# Tuning a minibinder against an archaeal YkgJ family protein

The target, a YkgJ family cysteine cluster protein from Archaea: MELTEEDIRRIEKLGFKREGFTVTHADGRVTLKNVNGHCIFLDESTGKCTIYPHRPIGCRLYPIIYDEASGDVTVDPECPAAYTVSRKELEKARSKVLKLIKTIEREALARLRIHP

The starting binder, 72 residues long: NLNLSREELRKLFEEYYKEFEEEFGDAVKDGDEDEYRRFRRDFFLMFMNKYGKKMNKEQRKWFHEFYHEEFN

Backbone model:
Amino acid sequence: MELTEEDIRRIEKLGFKREGFTVTHADGRVTLKNVNGHCIFLDESTGKCTIYPHRPIGCRLYPIIYDEASGDVTVDPECPAAYTVSRKELEKARSKVLKLIKTIEREALARLRIHP
Amino acid sequence: NLNLSREELRKLFEEYYKEFEEEFGDAVKDGDEDEYRRFRRDFFLMFMNKYGKKMNKEQRKWFHEFYHEEFN
């Protein structure tokens, strides 16, 4: 899951260190760290997100995502609940997803400028 | 593997949902129907995280039908 700086700050306020839950990529984008093939915040014993009320914006929008290949907002076909997303829900979320992607891209470019 | 009948699996899902709603339901109590629908889907995905790999083919088929028709 790609993160905004606001997402990162919100999670840090819970007591987690940035380097403990993030992966910074060469293009300046930051994602949630995975452990054993799933999100670091997944509690395997309960199946629950341990930070559910404080989830990143992208997690709150999931399974609605931005598909870079098509350049459009779509439903993740890998999600077990993908079939539950109506066209109406997808269209209502479109502007939020596009705004999120613009924020992620802007912040990624800013990181590259600071760390050449 | 889950050794549960359809009725036992339904009951397990509904009991686990009740706990989830008690713990986190305040976040959506003043929300609209779309927010509440997303809250229920979040729970469905969490339930699949815990039990999805333990379901056989028949349980998985029934469970998706149950969710789509009765819970969503």

The site included target loops running from Leu42 to Arg55 and from Cys79 to Ala81, plus helical residues such as Tyr83, Thr84 and Glu89. The binder's second helix lay across it, flanked by the first and third. All structures and binding effects here were computed, and none was measured.

## 1. E19D

The predicted effect of E19D was negligible. Neither glutamate nor the shorter aspartate made steady contact with the target from this spot on the first helix. The starting design remained the running best.

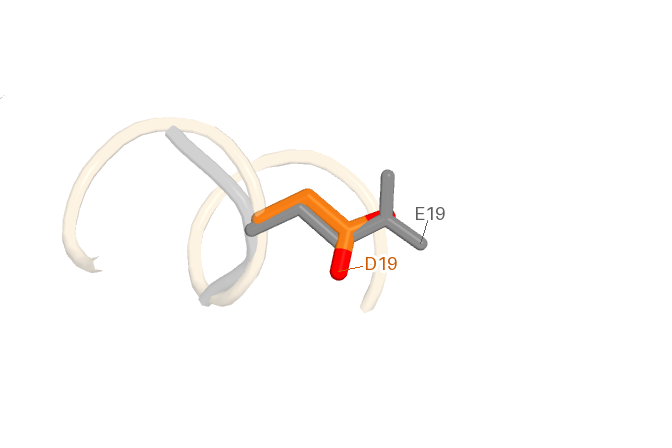
E19D, with no target residue near enough to draw; close-ups show old side chains in gray, new ones in orange and target residues in blue. Here and below, any dashes link polar atoms that lie close in one sampled model; the text goes by what most predictions agree on, which may be fewer bonds.

## 2. E23R + F39W + L45P

For E23R + F39W + L45P, expected binding was far weaker than the running best's. Arg23 replaced a salt bridge to target Lys48 with a like-charge pairing, while Trp39 kept its contact with target Tyr52. Pro45 lost leucine's packing against target Tyr62, Cys79, Pro80 and Ala81, and may have distorted the second helix. Either repulsion or distortion could have contributed.

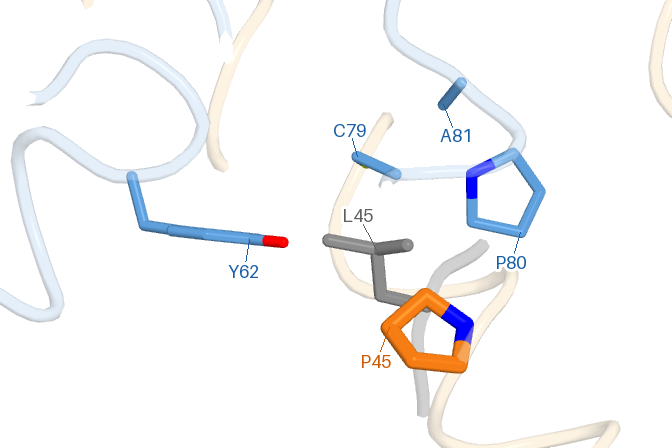
L45P beside target Tyr62, Cys79, Pro80 and Ala81.

## 3. R41G + K50T

With R41G + K50T in place, predicted binding was about the same. Glycine gave up arginine's packing on target Pro63 and Ala81, hydrogen bond to Thr84 and salt bridge to Glu89. Thr50 bonded to the target backbone at Thr46 and Gly47 instead of Ser45. Binder Arg38 picked up a hydrogen bond to target Thr84, perhaps compensating.

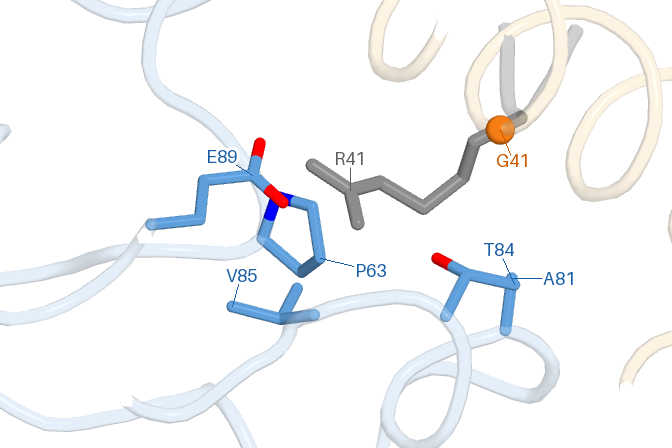
R41G with target Pro63, Ala81, Thr84 and Glu89.

## 4. D34E + D42L + K50R

Versus the running best, D34E + D42L + K50R was predicted to bind worse. Binder Glu34 and Arg50 preserved their predecessors' contacts. Leucine at 42 still touched target Tyr52, but could not reproduce aspartate's hydrogen bond to it or salt bridge to Arg55. That made D42L the likeliest cause, though it was not tested alone.

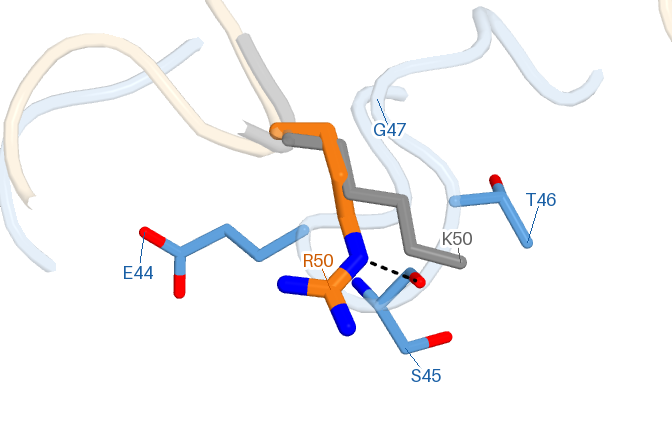
K50R along the target loop from Glu44 to Gly47.

## 5. M46R

The modelled grip of M46R loosened sharply. Binder Met46 had rested against target Gly47, Lys48 and Tyr52. Arginine lost the tyrosine and brought positive charge close to the lysine, probably a poor exchange for a flexible, nonpolar side chain.

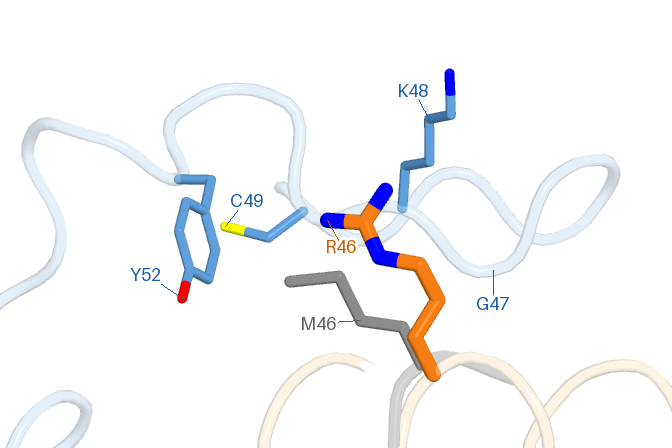
M46R among target Gly47, Lys48, Cys49 and Tyr52.

## 6. R37K

R37K plausibly left predicted binding unchanged. Lysine kept arginine's hydrogen bond to the backbone of target Thr84 and added a salt bridge to Glu89. The extra ion pair brought no evident benefit, and the substitution was not kept.

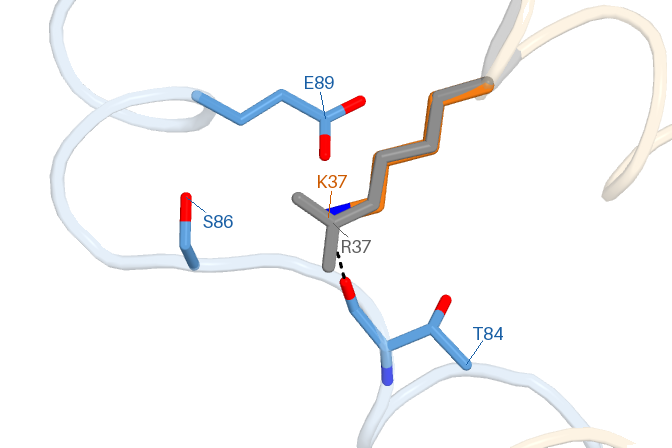
R37K near target Thr84, Ser86 and Glu89.

## 7. F39I + M46E

F39I + M46E was computed to be strongly detrimental. Both binder positions lost contact with target Tyr52, as did binder Phe20. A negative charge beside target Lys48 might have looked attractive, but Glu46 formed no salt bridge. Uncovering the tyrosine seemed the likely cost, although the two substitutions could not be separated.

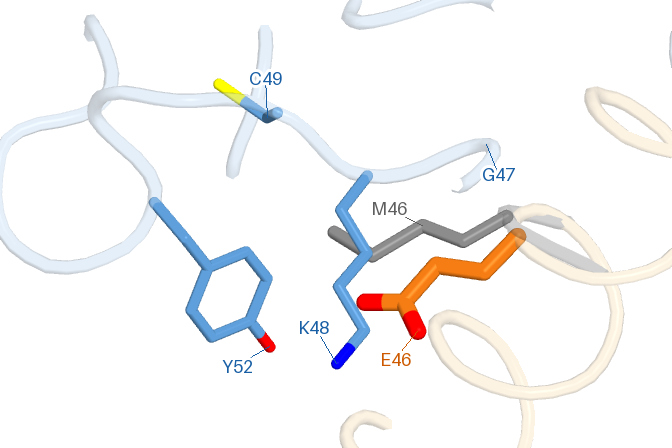
F39I's partner substitution, M46E, with target Gly47, Lys48 and Tyr52.

## 8. L45N

For L45N, expected binding was stronger, and it became the running best. Asparagine only grazed target Cys79, Pro80 and Ala81, where leucine had packed, so local contacts did not explain the gain. Elsewhere, binder Phe24 reached target Lys48, binder Phe44 reached Tyr83, and binder Arg41 bonded to the Thr84 backbone, while other contacts fell away. The binder may have settled differently.

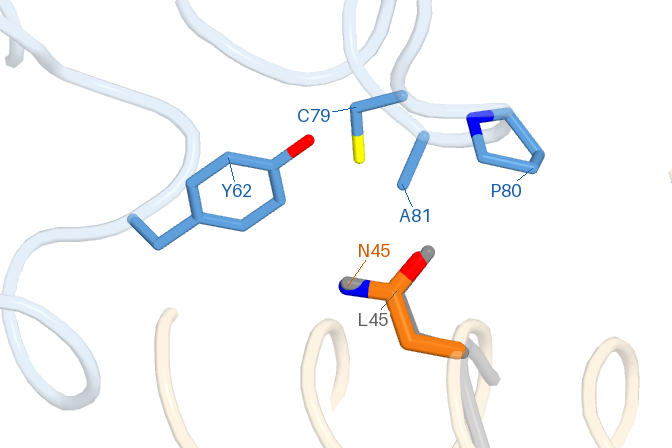
L45N facing target Tyr62, Cys79, Pro80 and Ala81.

## 9. F24Y + N49S

With F24Y + N49S in place, predicted binding was much weaker. Tyr24 kept target Tyr52 but traded Lys48 for Pro53. Binder Asn49 had packed against target Leu42 and Gly47 and bonded to the latter's backbone; the shorter serine only brushed them. Either change could have been responsible.

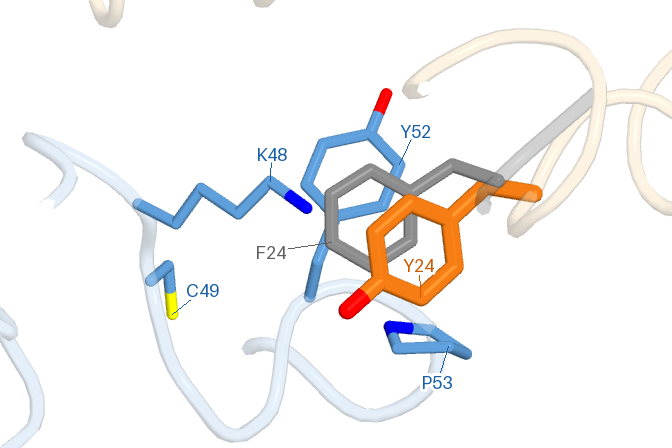
F24Y with target Lys48, Tyr52 and Pro53.

## 10. H64F

Versus the running best, H64F was predicted to bind equally well and was not kept. Histidine, on the binder's third helix, had packed against target Tyr83 and hydrogen-bonded to it. Phenylalanine hardly reached that ring, suggesting the contact contributed little in this design.

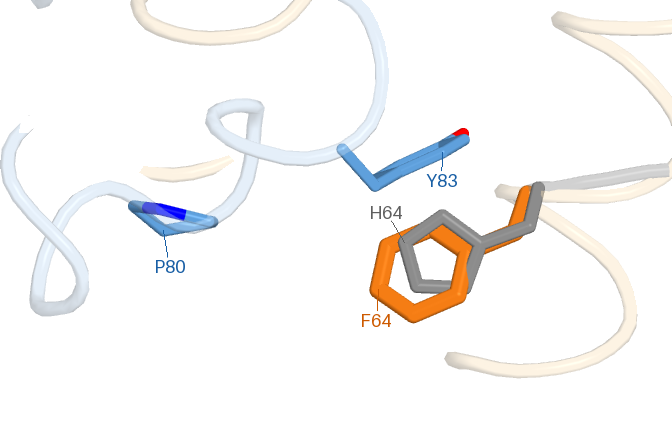
H64F near target Pro80 and Tyr83.

## 11. E23K + F24R + D34S

The modelled grip of E23K + F24R + D34S loosened greatly, and the binder could not be placed reliably. The substitutions removed the acidic partners of target Lys48 and Lys92, along with a ring that had touched Lys48 and Tyr52. Two new positive charges near target Lys48 may have repelled it, but the new contacts were unknown.

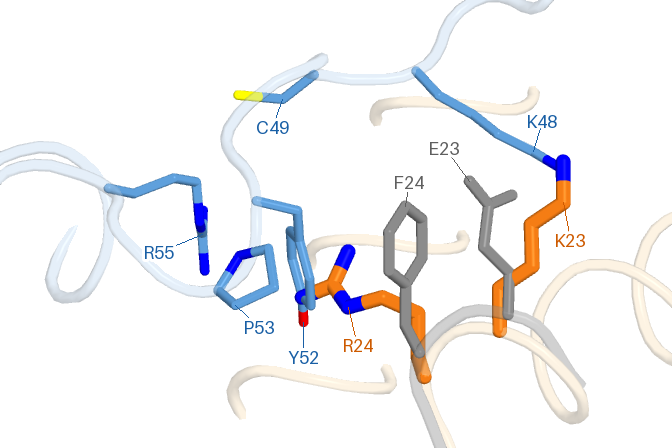
F24R and E23K, laid onto the earlier design's pose, near target Lys48, Tyr52, Pro53 and Arg55.

## 12. Y16K

Y16K was predicted to bind the target far worse. In the running best, binder Tyr16 bonded to the backbone of target Thr46 and leaned against Lys48. Lysine made no lasting contact, suggesting that the ring and its hydroxyl helped anchor the first helix.

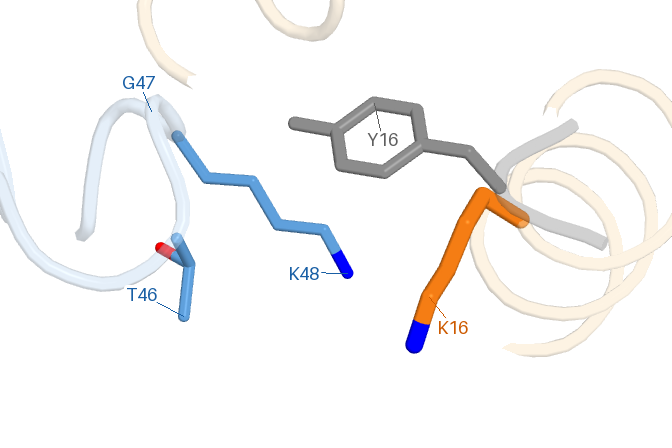
Y16K beside target Thr46, Gly47 and Lys48.

## 13. F24Y + K50N

The computed verdict on F24Y + K50N was strongly detrimental. Tyr24 again swapped target Lys48 for Pro53. Asn50 retained target Thr46 but lost lysine's packing and backbone bond at Ser45, and binder Tyr16 also let go. Both designs containing F24Y fared badly, which cast suspicion on it without isolating it.

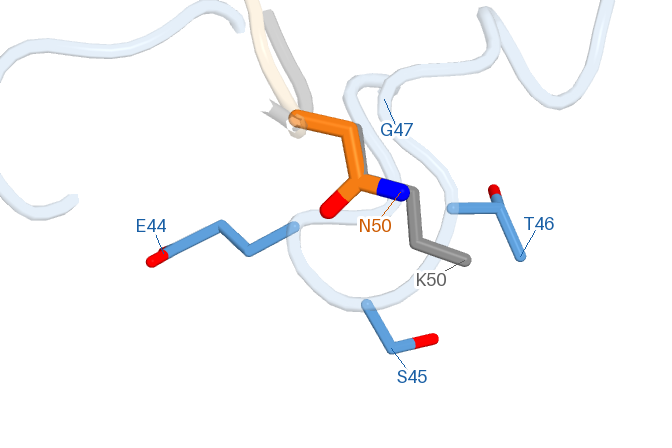
K50N along the target loop from Glu44 to Gly47.

## 14. M46Q

For M46Q, expected binding was weaker than the running best's. Glutamine is neutral and close to methionine in size, yet it too kept target Gly47 and Lys48 while losing Tyr52. All three polar replacements shared that loss, pointing to a need for nonpolar packing here.

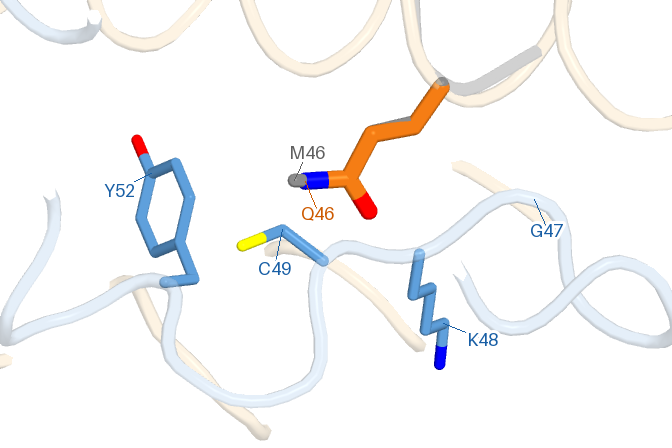
M46Q among target Gly47, Lys48, Cys49 and Tyr52.

## 15. N45I + M48R

With N45I + M48R in place, predicted binding was stronger, giving a new running best. Ile45 packed against target Tyr62, Cys79 and Ala81, and binder Arg48 kept methionine's contact with Pro80. Binder His68 took over from His64 in bonding to target Tyr83. Isoleucine's branched shape may have fitted better than leucine's, but the gain belonged to the pair.

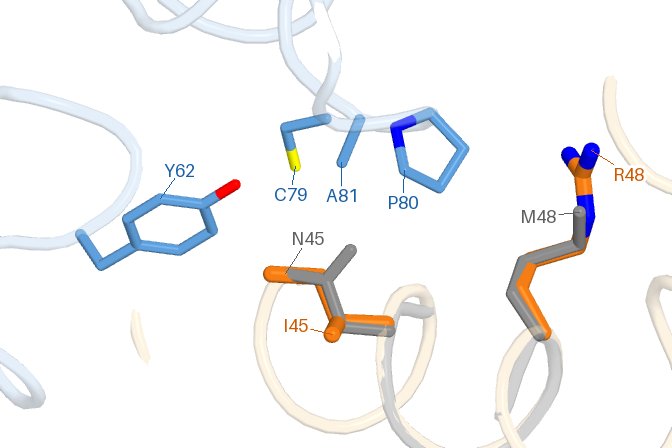
N45I and M48R with target Tyr62, Cys79, Pro80 and Ala81.

## 16. A27L + F44H + H64D

Versus the running best, A27L + F44H + H64D was predicted to bind better, and it was carried forward. Leu27 reached target Tyr52 and Pro53, where alanine had made no steady contact. His44 preserved phenylalanine's packing on target Pro80, Ala81 and Tyr83. Both His44 and Asp64 hydrogen-bonded to that tyrosine, while binder His68 lost its bond. Any of the three substitutions could have helped.

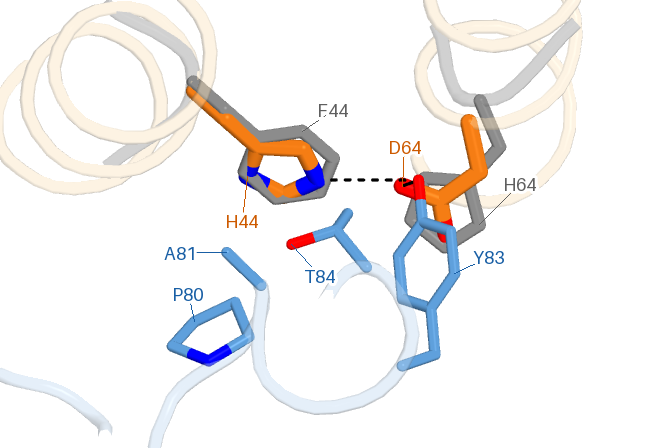
F44H and H64D around target Pro80, Ala81, Tyr83 and Thr84.

## 17. F24P

The modelled grip of F24P loosened dramatically. Binder Phe24 had covered target Tyr52 and Pro53, whereas proline held on to neither. Lacking a backbone NH, proline may also have disrupted the first helix.

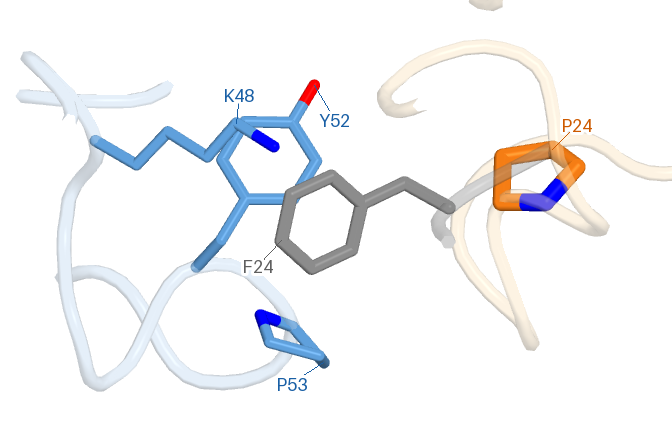
F24P near target Lys48, Tyr52 and Pro53.

## What the predictions favor

Design 16 was the overall best, predicted to bind far better than the start and with a confidently modelled interface. It carried A27L + F44H + L45I + M48R + H64D.

Its sequence: NLNLSREELRKLFEEYYKEFEEEFGDLVKDGDEDEYRRFRRDFHIMFRNKYGKKMNKEQRKWFDEFYHEEFN

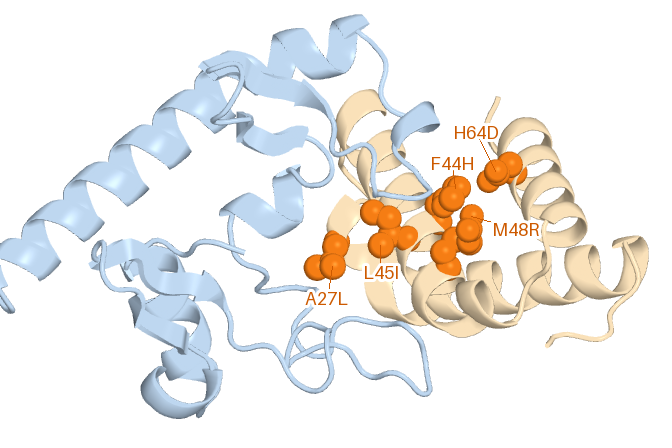
The final complex, with the target in pale blue, the binder in pale orange and side chains that differ from the start as orange spheres.

The predictions favored nonpolar cover for target Tyr52 and Pro53, supplied by binder Phe24, Leu27 and Met46. They also favored binder Tyr16 against the target's Thr46–Lys48 loop. Keeping binder Asn49 for its backbone bond, and acids at binder positions 23 and 42 opposite target Lys48 and Arg55, looked sensible, though that evidence came from combined substitutions.

Across the site, the best design placed Ile45 against target Tyr62 and Cys79, Arg48 against Pro80, and hydrogen-bonding side chains at 44 and 64 beside Tyr83. Binder position 45 did not strictly need to be hydrophobic, since asparagine outperformed leucine. Positions 19, 37 and 41 tolerated the changes tried.

The predictions argued against proline in the contacting helices, polar replacements for binder Met46, and positive charge next to target Lys48.